# Substitutions in a minibinder against the cyclic AMP receptor protein

The target is the bacterial cyclic AMP receptor protein.

Target sequence: MEDEKKIISLLYANPIFSKLGIEDMKKIMNFLELVSYKKGDVIFREGDIGDSVYFIVKGSVGIYKKKNFFGISRDVKLFELRCPEALGELSIFDNFLRSATAVAESDCELLKLTRNSFVEMEKSDHRVAYHITRSILMIVAKRLRKTTEELVKFM

Starting binder sequence: DDIDFSRLEGMSKDEAADFLNDFSDSLEDRANDLLDKADGFFDDDDDYDDRYDSDDAEERFEKLIDFAAFMTRNLQSVKEMLFRARR

Here is the predicted structure of the unmutated complex.
């Protein structure tokens, strides 16, 4: 299957998934969906119910939050994310509303993992679920340090 | 456990900065330690099978999920504090 072969190739190229053997990668395919966005496409909006995490494998994604300037509401870019970074990580372990808007800053290819697929993954194979969770945890940890460093600057 | 903005209000700027840096370092260290232990359990033992102990694997995975959720909540808290500070 063409999408299946493409996903395997992207997984091998992505450092987050580099510890996976070929059999684990084949199992993971059942739980991931490759999605594409063109520059300017909105991936999700602030306030949306989050039900999935995305792993960036190509392109860049801007994270925006609404801010009021003299009575005019405008989206302010907080971060730009690239491979191997993920977005929407808050939604896989908890039913949070999206805290920001994600916009494709270039043509993008993302690997999408829904909460339902994550539940199915965990039930079918703890090892596969472990590797995905490890990847998300590493991404969250790096982002926590970076965001904390930025917060300290404003203090 | 979780970062609370009200806790920072009684601190000087330098004290708050030290607290946030130490907190972030502590969480990153805990994440690395937990991942090192889990990697040894899941990564290097390809012959780990269902008959050996699915309950032990499930327990270890649940601890990892609990910590991931904890890290995610704290990331959200720091993001909200940063957004408020920039307003």
């Amino acid at each position: 299957m063409e999408d299946e072969k493409k996903i395997i190739s992207l997984l091998y190229a992505n450092p987050i998934f580099s510890k996976l053997g070929i059999e684990d990668m084949k199992k993971i395919m059942n739980f991931l969906e490759l999605v594409s966005y063109k520059k300017g496409d909105v991936i999700f909006r602030e306030g949306d119910i989050g039900d999935s995490v995305y792993f960036i494998v190509k392109g860049s994604v801007g994270i925006y939050k609404k801010k009021n300037f003299f009575g005019i509401s405008r989206d302010v870019k907080l971060f730009e994310l690239r491979c191997p970074e993920a977005l929407g990580e808050l939604s896989i372990f908890d039913n949070f509303l999206r805290s920001a808007t994600a916009v494709a800053e270039s043509d993008c290819e993302l690997l999408k993992l829904t909460r339902n697929s994550f539940v199915e993954m965990e039930k079918s194979d703890h090892r596969v679920a472990y590797h995905i969770t490890r990847s998300i945890l590493m991404i969250v940890a790096k982002r926590l340090r970076k965001t904390t460093e930025e917060l300290v600057k404003f203090m | 456990d979780d970062i609370d903005f009200s806790r920072l209000e009684g601190m000087s700027k330098d004290e708050a900065a030290d607290f946030l840096n130490d907190f972030s370092d502590s969480l990153e260290d805990r994440a690395n330690d937990l991942l090192d232990k889990a990697d040894g359990f899941f990564d290097d033992d390809d012959d780990y099978d269902d008959r050996y102990d699915s309950d032990d694997a499930e327990e270890r995975f649940e601890k990892l999920i609990d910590f991931a959720a904890f890290m995610t909540r704290n990331l959200q808290s720091v993001k909200e504090m940063l957004f408020r500070a920039r307003r």

Nothing here comes from a binding measurement; every structure and outcome is predicted.

## Round 1

Thr72, in the binder's second helix, rests against target Leu90. Is the Thr72→Ile variant predicted to bind worse than the starting design, our first baseline?

No, they are comparable, and the baseline stays. Isoleucine keeps that contact and adds target Glu89, Phe93 and Val140. A nonpolar side chain looks suited to this largely hydrophobic patch, yet the added contacts bring no clear benefit.

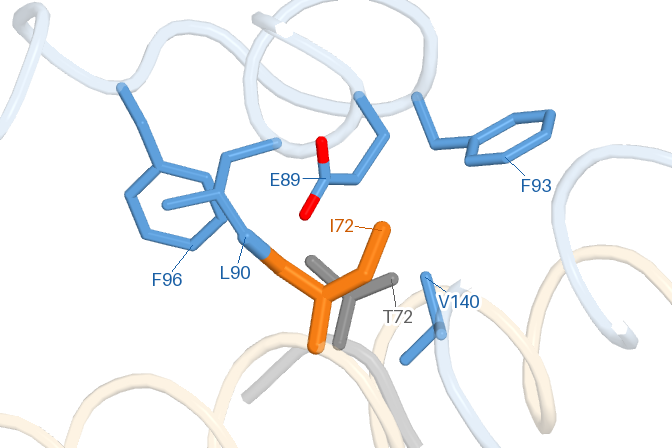
Thr72→Ile, with the old side chain gray, the new one orange, and target Glu89, Leu90, Phe93, Phe96 and Val140 blue. Only one of the repeated predictions is pictured each time, with dashes for its possible hydrogen bonds; some don't hold up in repeat predictions, and the text doesn't count them.

## Round 2

Arg86, at the end of the binder's second helix, lies against target Phe154. Is the Arg86→Ala variant expected to keep, gain or lose binding?

It is likely to lose binding, so arginine stays. Alanine still touches Phe154, as binder Ala85 now does, but a methyl group probably covers the aromatic ring less well than arginine's long side chain.

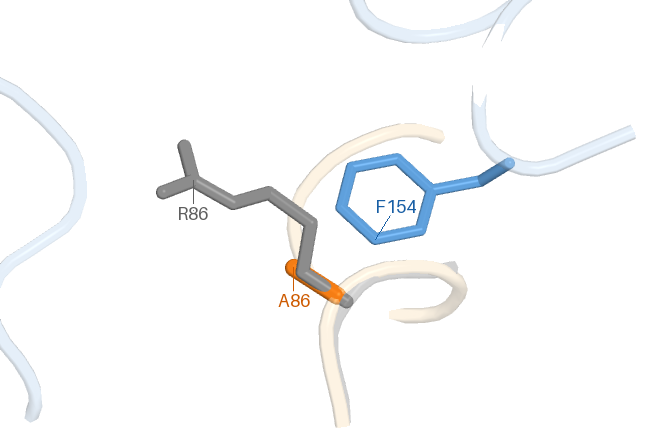
Arg86→Ala beside target Phe154, with the old binder laid onto the new pose.

## Round 3

Phe83, in the binder's second helix, leans on target Lys65. Does Phe83→Gln give better predicted affinity than the baseline has?

No, poorer, and it is dropped. Glutamine still meets Lys65, and binder Arg86 gains a salt bridge to target Glu150. However, binder Glu80 loses its bridge to Lys65, and binder Val78 leaves target Thr148. The flat ring may support the lysine's hydrocarbon stem better than a flexible amide can.

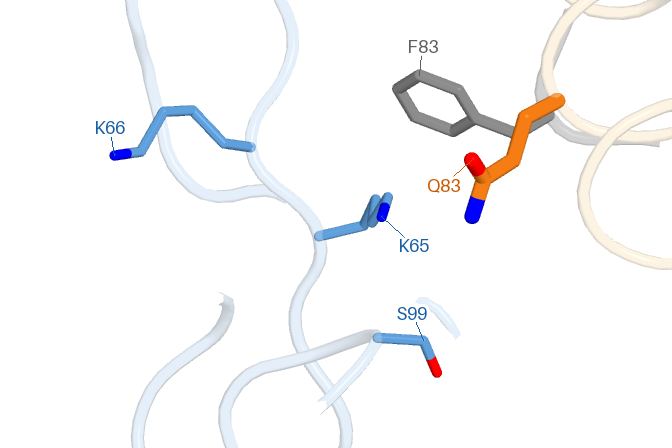
Phe83→Gln with target Lys65, Lys66 and Ser99.

## Round 4

Asp39, in the binder's first helix, hydrogen-bonds to target Tyr130 and forms a salt bridge with target Arg134. Does the Asp39→Tyr variant show enhanced computed affinity over the baseline?

No, diminished, so aspartate remains. The tyrosine finds no stable partner, and binder Lys13, Met71 and Val78 each give up an interaction, although Thr72 and Ala85 gain some packing. A bulky neutral ring apparently cannot replace a small carboxylate that both accepts hydrogen bonds and complements a positive charge.

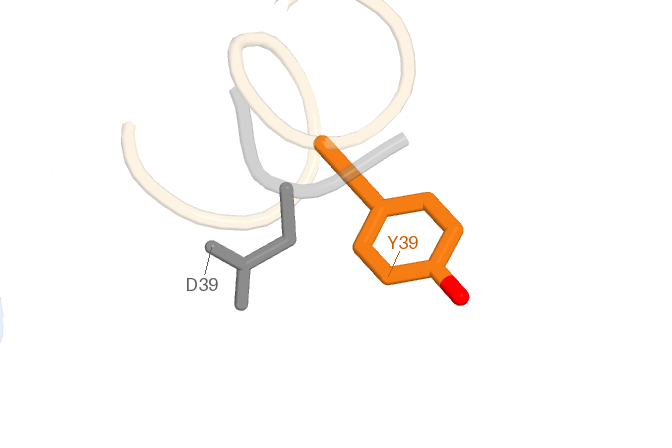
Asp39→Tyr, with the old binder laid onto the new pose.

## Round 5

Leu20, in the binder's first helix, nestles among target Leu151, Val152 and Met155. After Leu20→Ile, how well is the binder predicted to bind?

Probably less well than before, so leucine stays. Isoleucine trades target Val152 for Thr148, while binder Val78 loses Thr148 and binder Glu80 loses its salt bridge. The two side chains are equal in size, which points to shape: branching next to the backbone seems to fit less well here.

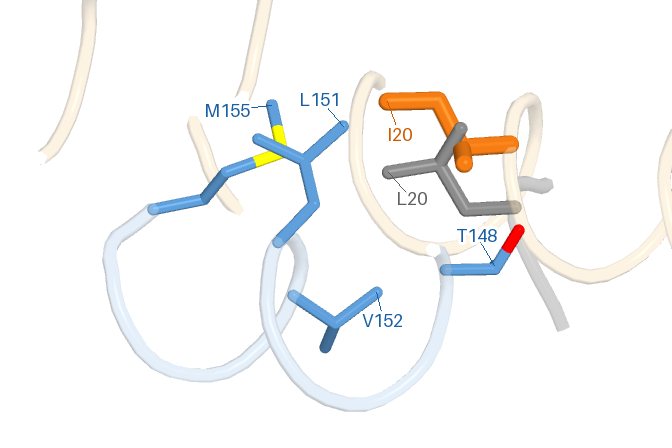
Leu20→Ile among target Thr148, Leu151, Val152 and Met155.

## Round 6

Glu58, in the binder's second helix, only grazes target His126. Is the Glu58→Asn variant modelled as worse at binding than the baseline?

No, they are comparable, and glutamate is retained. Asparagine forms a hydrogen bond to His126. Such a bond at the edge of an interface may be worth little, because it replaces bonds to water.

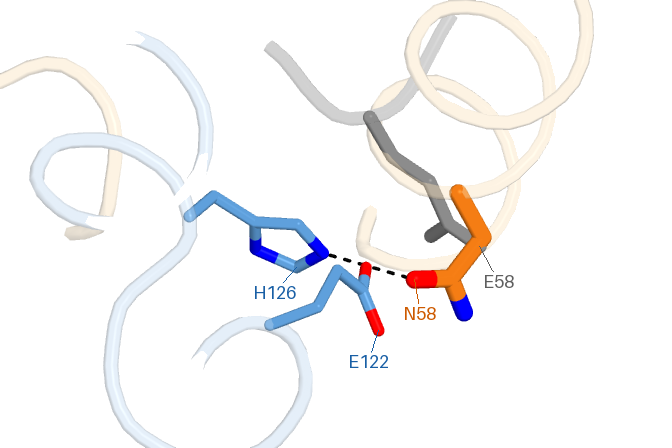
Glu58→Asn near target Glu122 and His126.

## Round 7

Gln76, in the binder's second helix, brushes target Leu90, Phe96 and Ser99. Should we expect the Gln76→Val variant to keep, gain or lose binding?

It is likely to keep it, leaving the baseline unchanged. Valine makes only faint contact with Leu90. The glutamine probably contributes little, and the shorter replacement adds little in return.

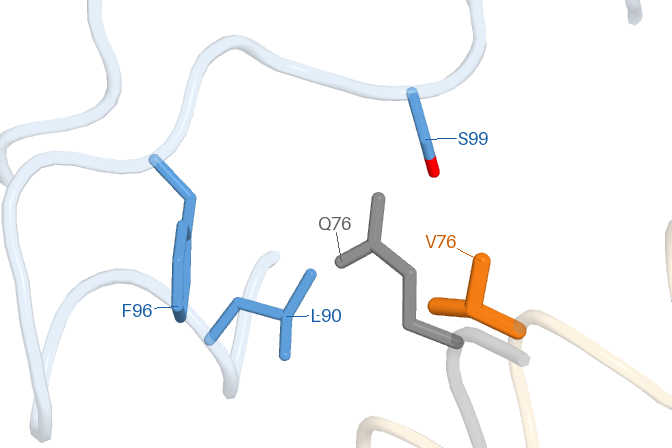
Gln76→Val with target Leu90, Phe96 and Ser99.

## Round 8

Ser24, in the binder's first helix, touches target Thr148. Does Ser24→Val give this binder better predicted affinity than the baseline has?

Yes, better, and the variant becomes the baseline. Valine reaches target Leu144 and Arg145 as well as Thr148. Elsewhere, binder Ala85 meets target Phe154, and binder Glu80 loses its salt bridge. The likely reason for the gain is that nonpolar bulk fills space along the target helix that the small, polar serine leaves open.

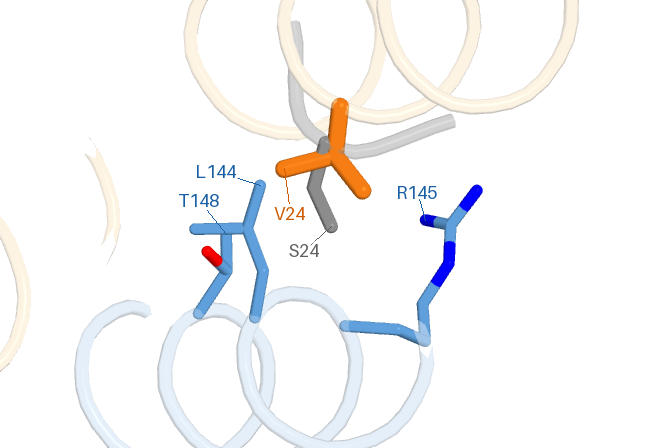
Ser24→Val with target Leu144, Arg145 and Thr148.

## Round 9

Leu35, in the binder's first helix, sits against target Arg134, Leu137 and Met138. Does the Leu35→Phe variant show enhanced modelled affinity over the baseline?

No, comparable, and it is not adopted. Phenylalanine has the same neighbours, plus a backbone hydrogen bond with target Tyr130. Meanwhile, binder Lys13 loses its hydrogen bond to target Met155, and binder Ile65 leaves target Thr133. The patch seems to accept either hydrophobic side chain.

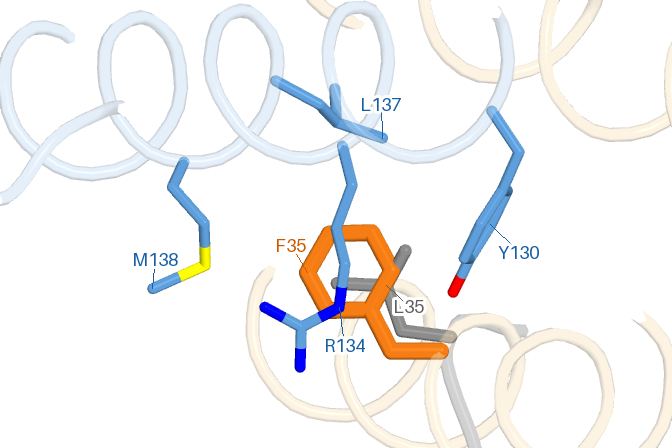
Leu35→Phe with target Tyr130, Arg134, Leu137 and Met138.

## Round 10

Ala69, in the binder's second helix, scarcely reaches target Phe93. After Ala69→Arg, how well is the binder expected to bind?

Probably better than before, so Arg69 joins Val24 in the baseline. Arginine lies against target Phe93 and Asp94 and hydrogen-bonds to the Phe93 backbone. Its length probably spans a gap to this target loop. The nearby aspartate may also favor a positive charge, although no salt bridge appears.

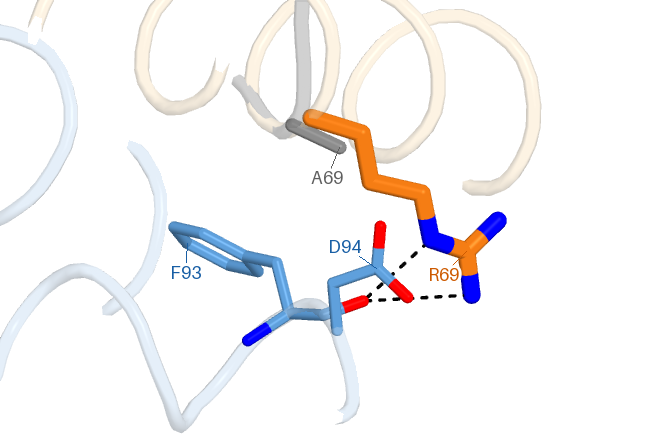
Ala69→Arg beside target Phe93 and Asp94.

## Round 11

Leu82, in the binder's second helix, contacts target Thr147, Glu150, Leu151 and Phe154. Is the Leu82→Arg variant predicted to be worse at binding than the baseline?

No, they are comparable, and leucine stays. Arginine preserves all those contacts and adds a salt bridge to Glu150. Its stem presumably stands in for leucine, while the cost of taking a charge partly out of water may cancel the bridge's benefit.

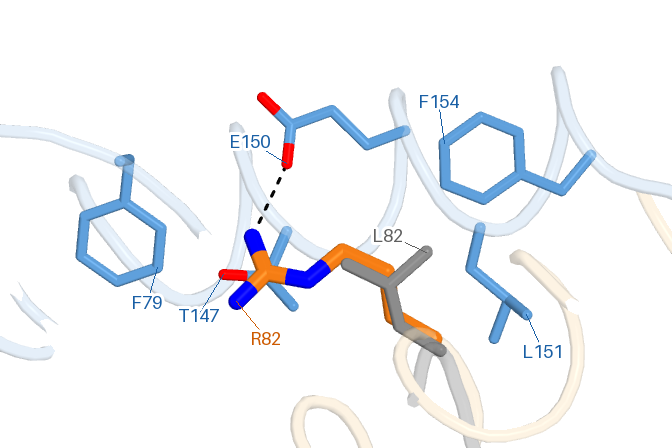
Leu82→Arg with target Phe79, Thr147, Glu150, Leu151 and Phe154.

## Round 12

In the current baseline, Gln76 on the binder's second helix rests on target Leu90. Is the Gln76→Leu variant expected to keep, gain or lose binding?

It is likely to keep it, and the baseline stands. Leucine touches target Phe96 as well as Leu90. Since neither valine nor leucine changes the outcome, this position appears tolerant, with little to gain from hydrophobicity alone.

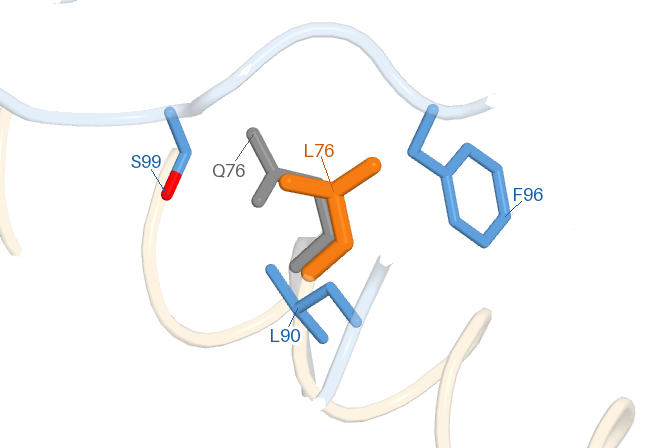
Gln76→Leu with target Leu90, Phe96 and Ser99.

## Round 13

Phe42, in the binder's first helix, presses against target His126 and Tyr130 and has a backbone hydrogen bond with target Arg127. Does Phe42→His give better computed affinity than the baseline has?

No, poorer, so it is discarded. Histidine holds no lasting contact. Along the same helix, binder Asp39 loses its backbone hydrogen bond, binder Leu27 leaves target Leu144, and binder Leu20 shifts from target Val152 to Thr148. The smaller, more polar ring may fail to anchor this end of the helix.

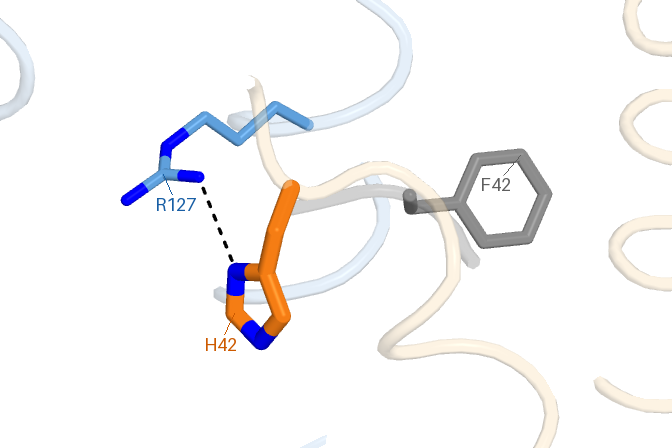
Phe42→His near target Arg127, with the old binder laid onto the new pose.

## Round 14

Ala38, in the binder's first helix, touches target Tyr130. Does the Ala38→Gly variant show enhanced predicted affinity over the baseline?

No, comparable, and alanine is kept. Glycine only skims the tyrosine. The missing methyl group probably matters little because binder Phe42, Phe61 and Leu64 also surround that ring.

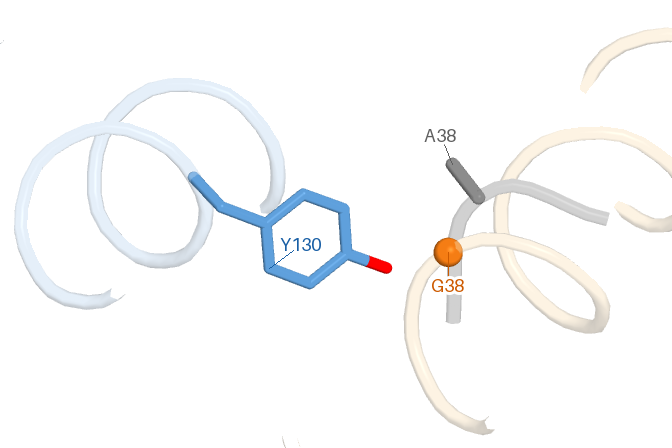
Ala38→Gly beside target Tyr130.

## Round 15

Leu64, in the binder's second helix, fits against target Tyr130 and Thr133. After Leu64→Tyr, how well is the binder predicted to bind?

Probably less well than before, so leucine remains. The new side chain keeps Tyr130 but loses Thr133. A long, rigid ring with a polar tip may be unable to settle into the space that leucine occupies.

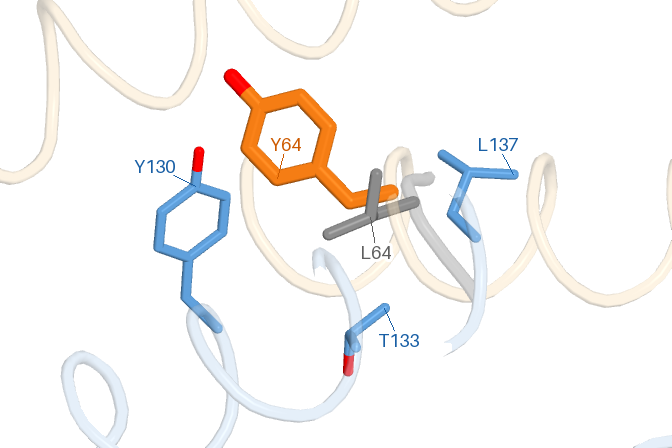
Leu64→Tyr with target Tyr130, Thr133 and Leu137.

## Round 16

Leu8, in a loop before the binder's first helix, touches target Met155. Is the Leu8→Tyr variant computed to be worse at binding than the baseline?

Yes, worse, and it is not carried forward. Tyrosine has no persistent contact with the target. Losing the hydrophobic pairing of leucine and methionine is the likely cause, perhaps because the larger ring cannot take the same position.

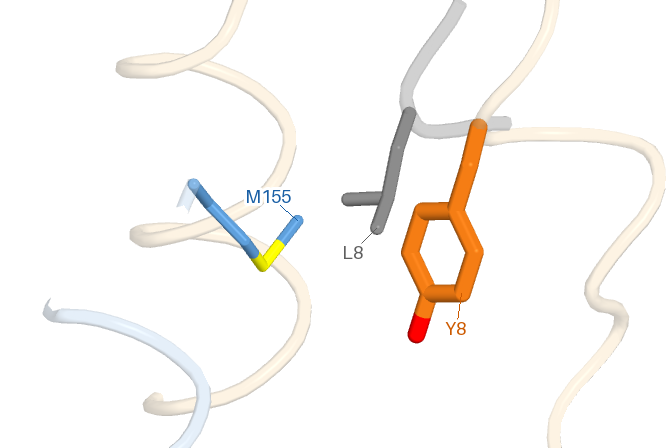
Leu8→Tyr near target Met155.

## What the target wants from a binder

The best design carries Ser24→Val/Ala69→Arg. It is predicted to bind better than the starting design, and its interface is modelled with confidence.

Final binder sequence: DDIDFSRLEGMSKDEAADFLNDFVDSLEDRANDLLDKADGFFDDDDDYDDRYDSDDAEERFEKLIDFARFMTRNLQSVKEMLFRARR

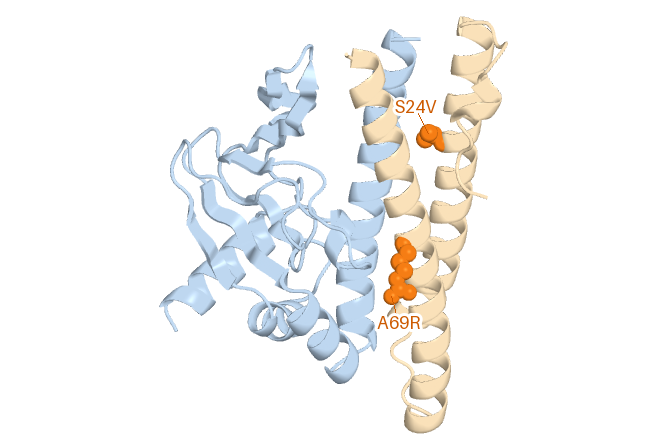
The whole final complex, with the target pale blue, the binder pale orange and the side chains from Ser24→Val/Ala69→Arg as orange spheres.

The predictions favor a hydrophobic face laid along the target helix that runs from His126 to Phe154. Binder Phe42, Phe61 and Leu64 gather around target Tyr130. Binder Leu35, Phe67, Met71 and Leu75 cover the middle, and binder Leu8, Leu20, Val78 and Leu82 cover the far end, out to target Met155. Several of these roles rest on modelled contacts alone, since the positions were never varied.

The predicted gains come from enlarging small residues: a compact nonpolar valine at binder position 24, and a long hydrogen-bond donor, arginine, at 69. The predictions also favor keeping binder Asp39 opposite target Arg134, an aromatic ring at binder position 83, and arginine's reach at 86.

In the binder, they disfavor tyrosine at 8, 39 and 64, isoleucine at 20, histidine at 42, glutamine at 83 and alanine at 86. Positions 35, 38, 58, 72, 76 and 82 tolerate the substitutions tried, and several of them show that an extra contact, hydrogen bond or salt bridge need not raise predicted affinity.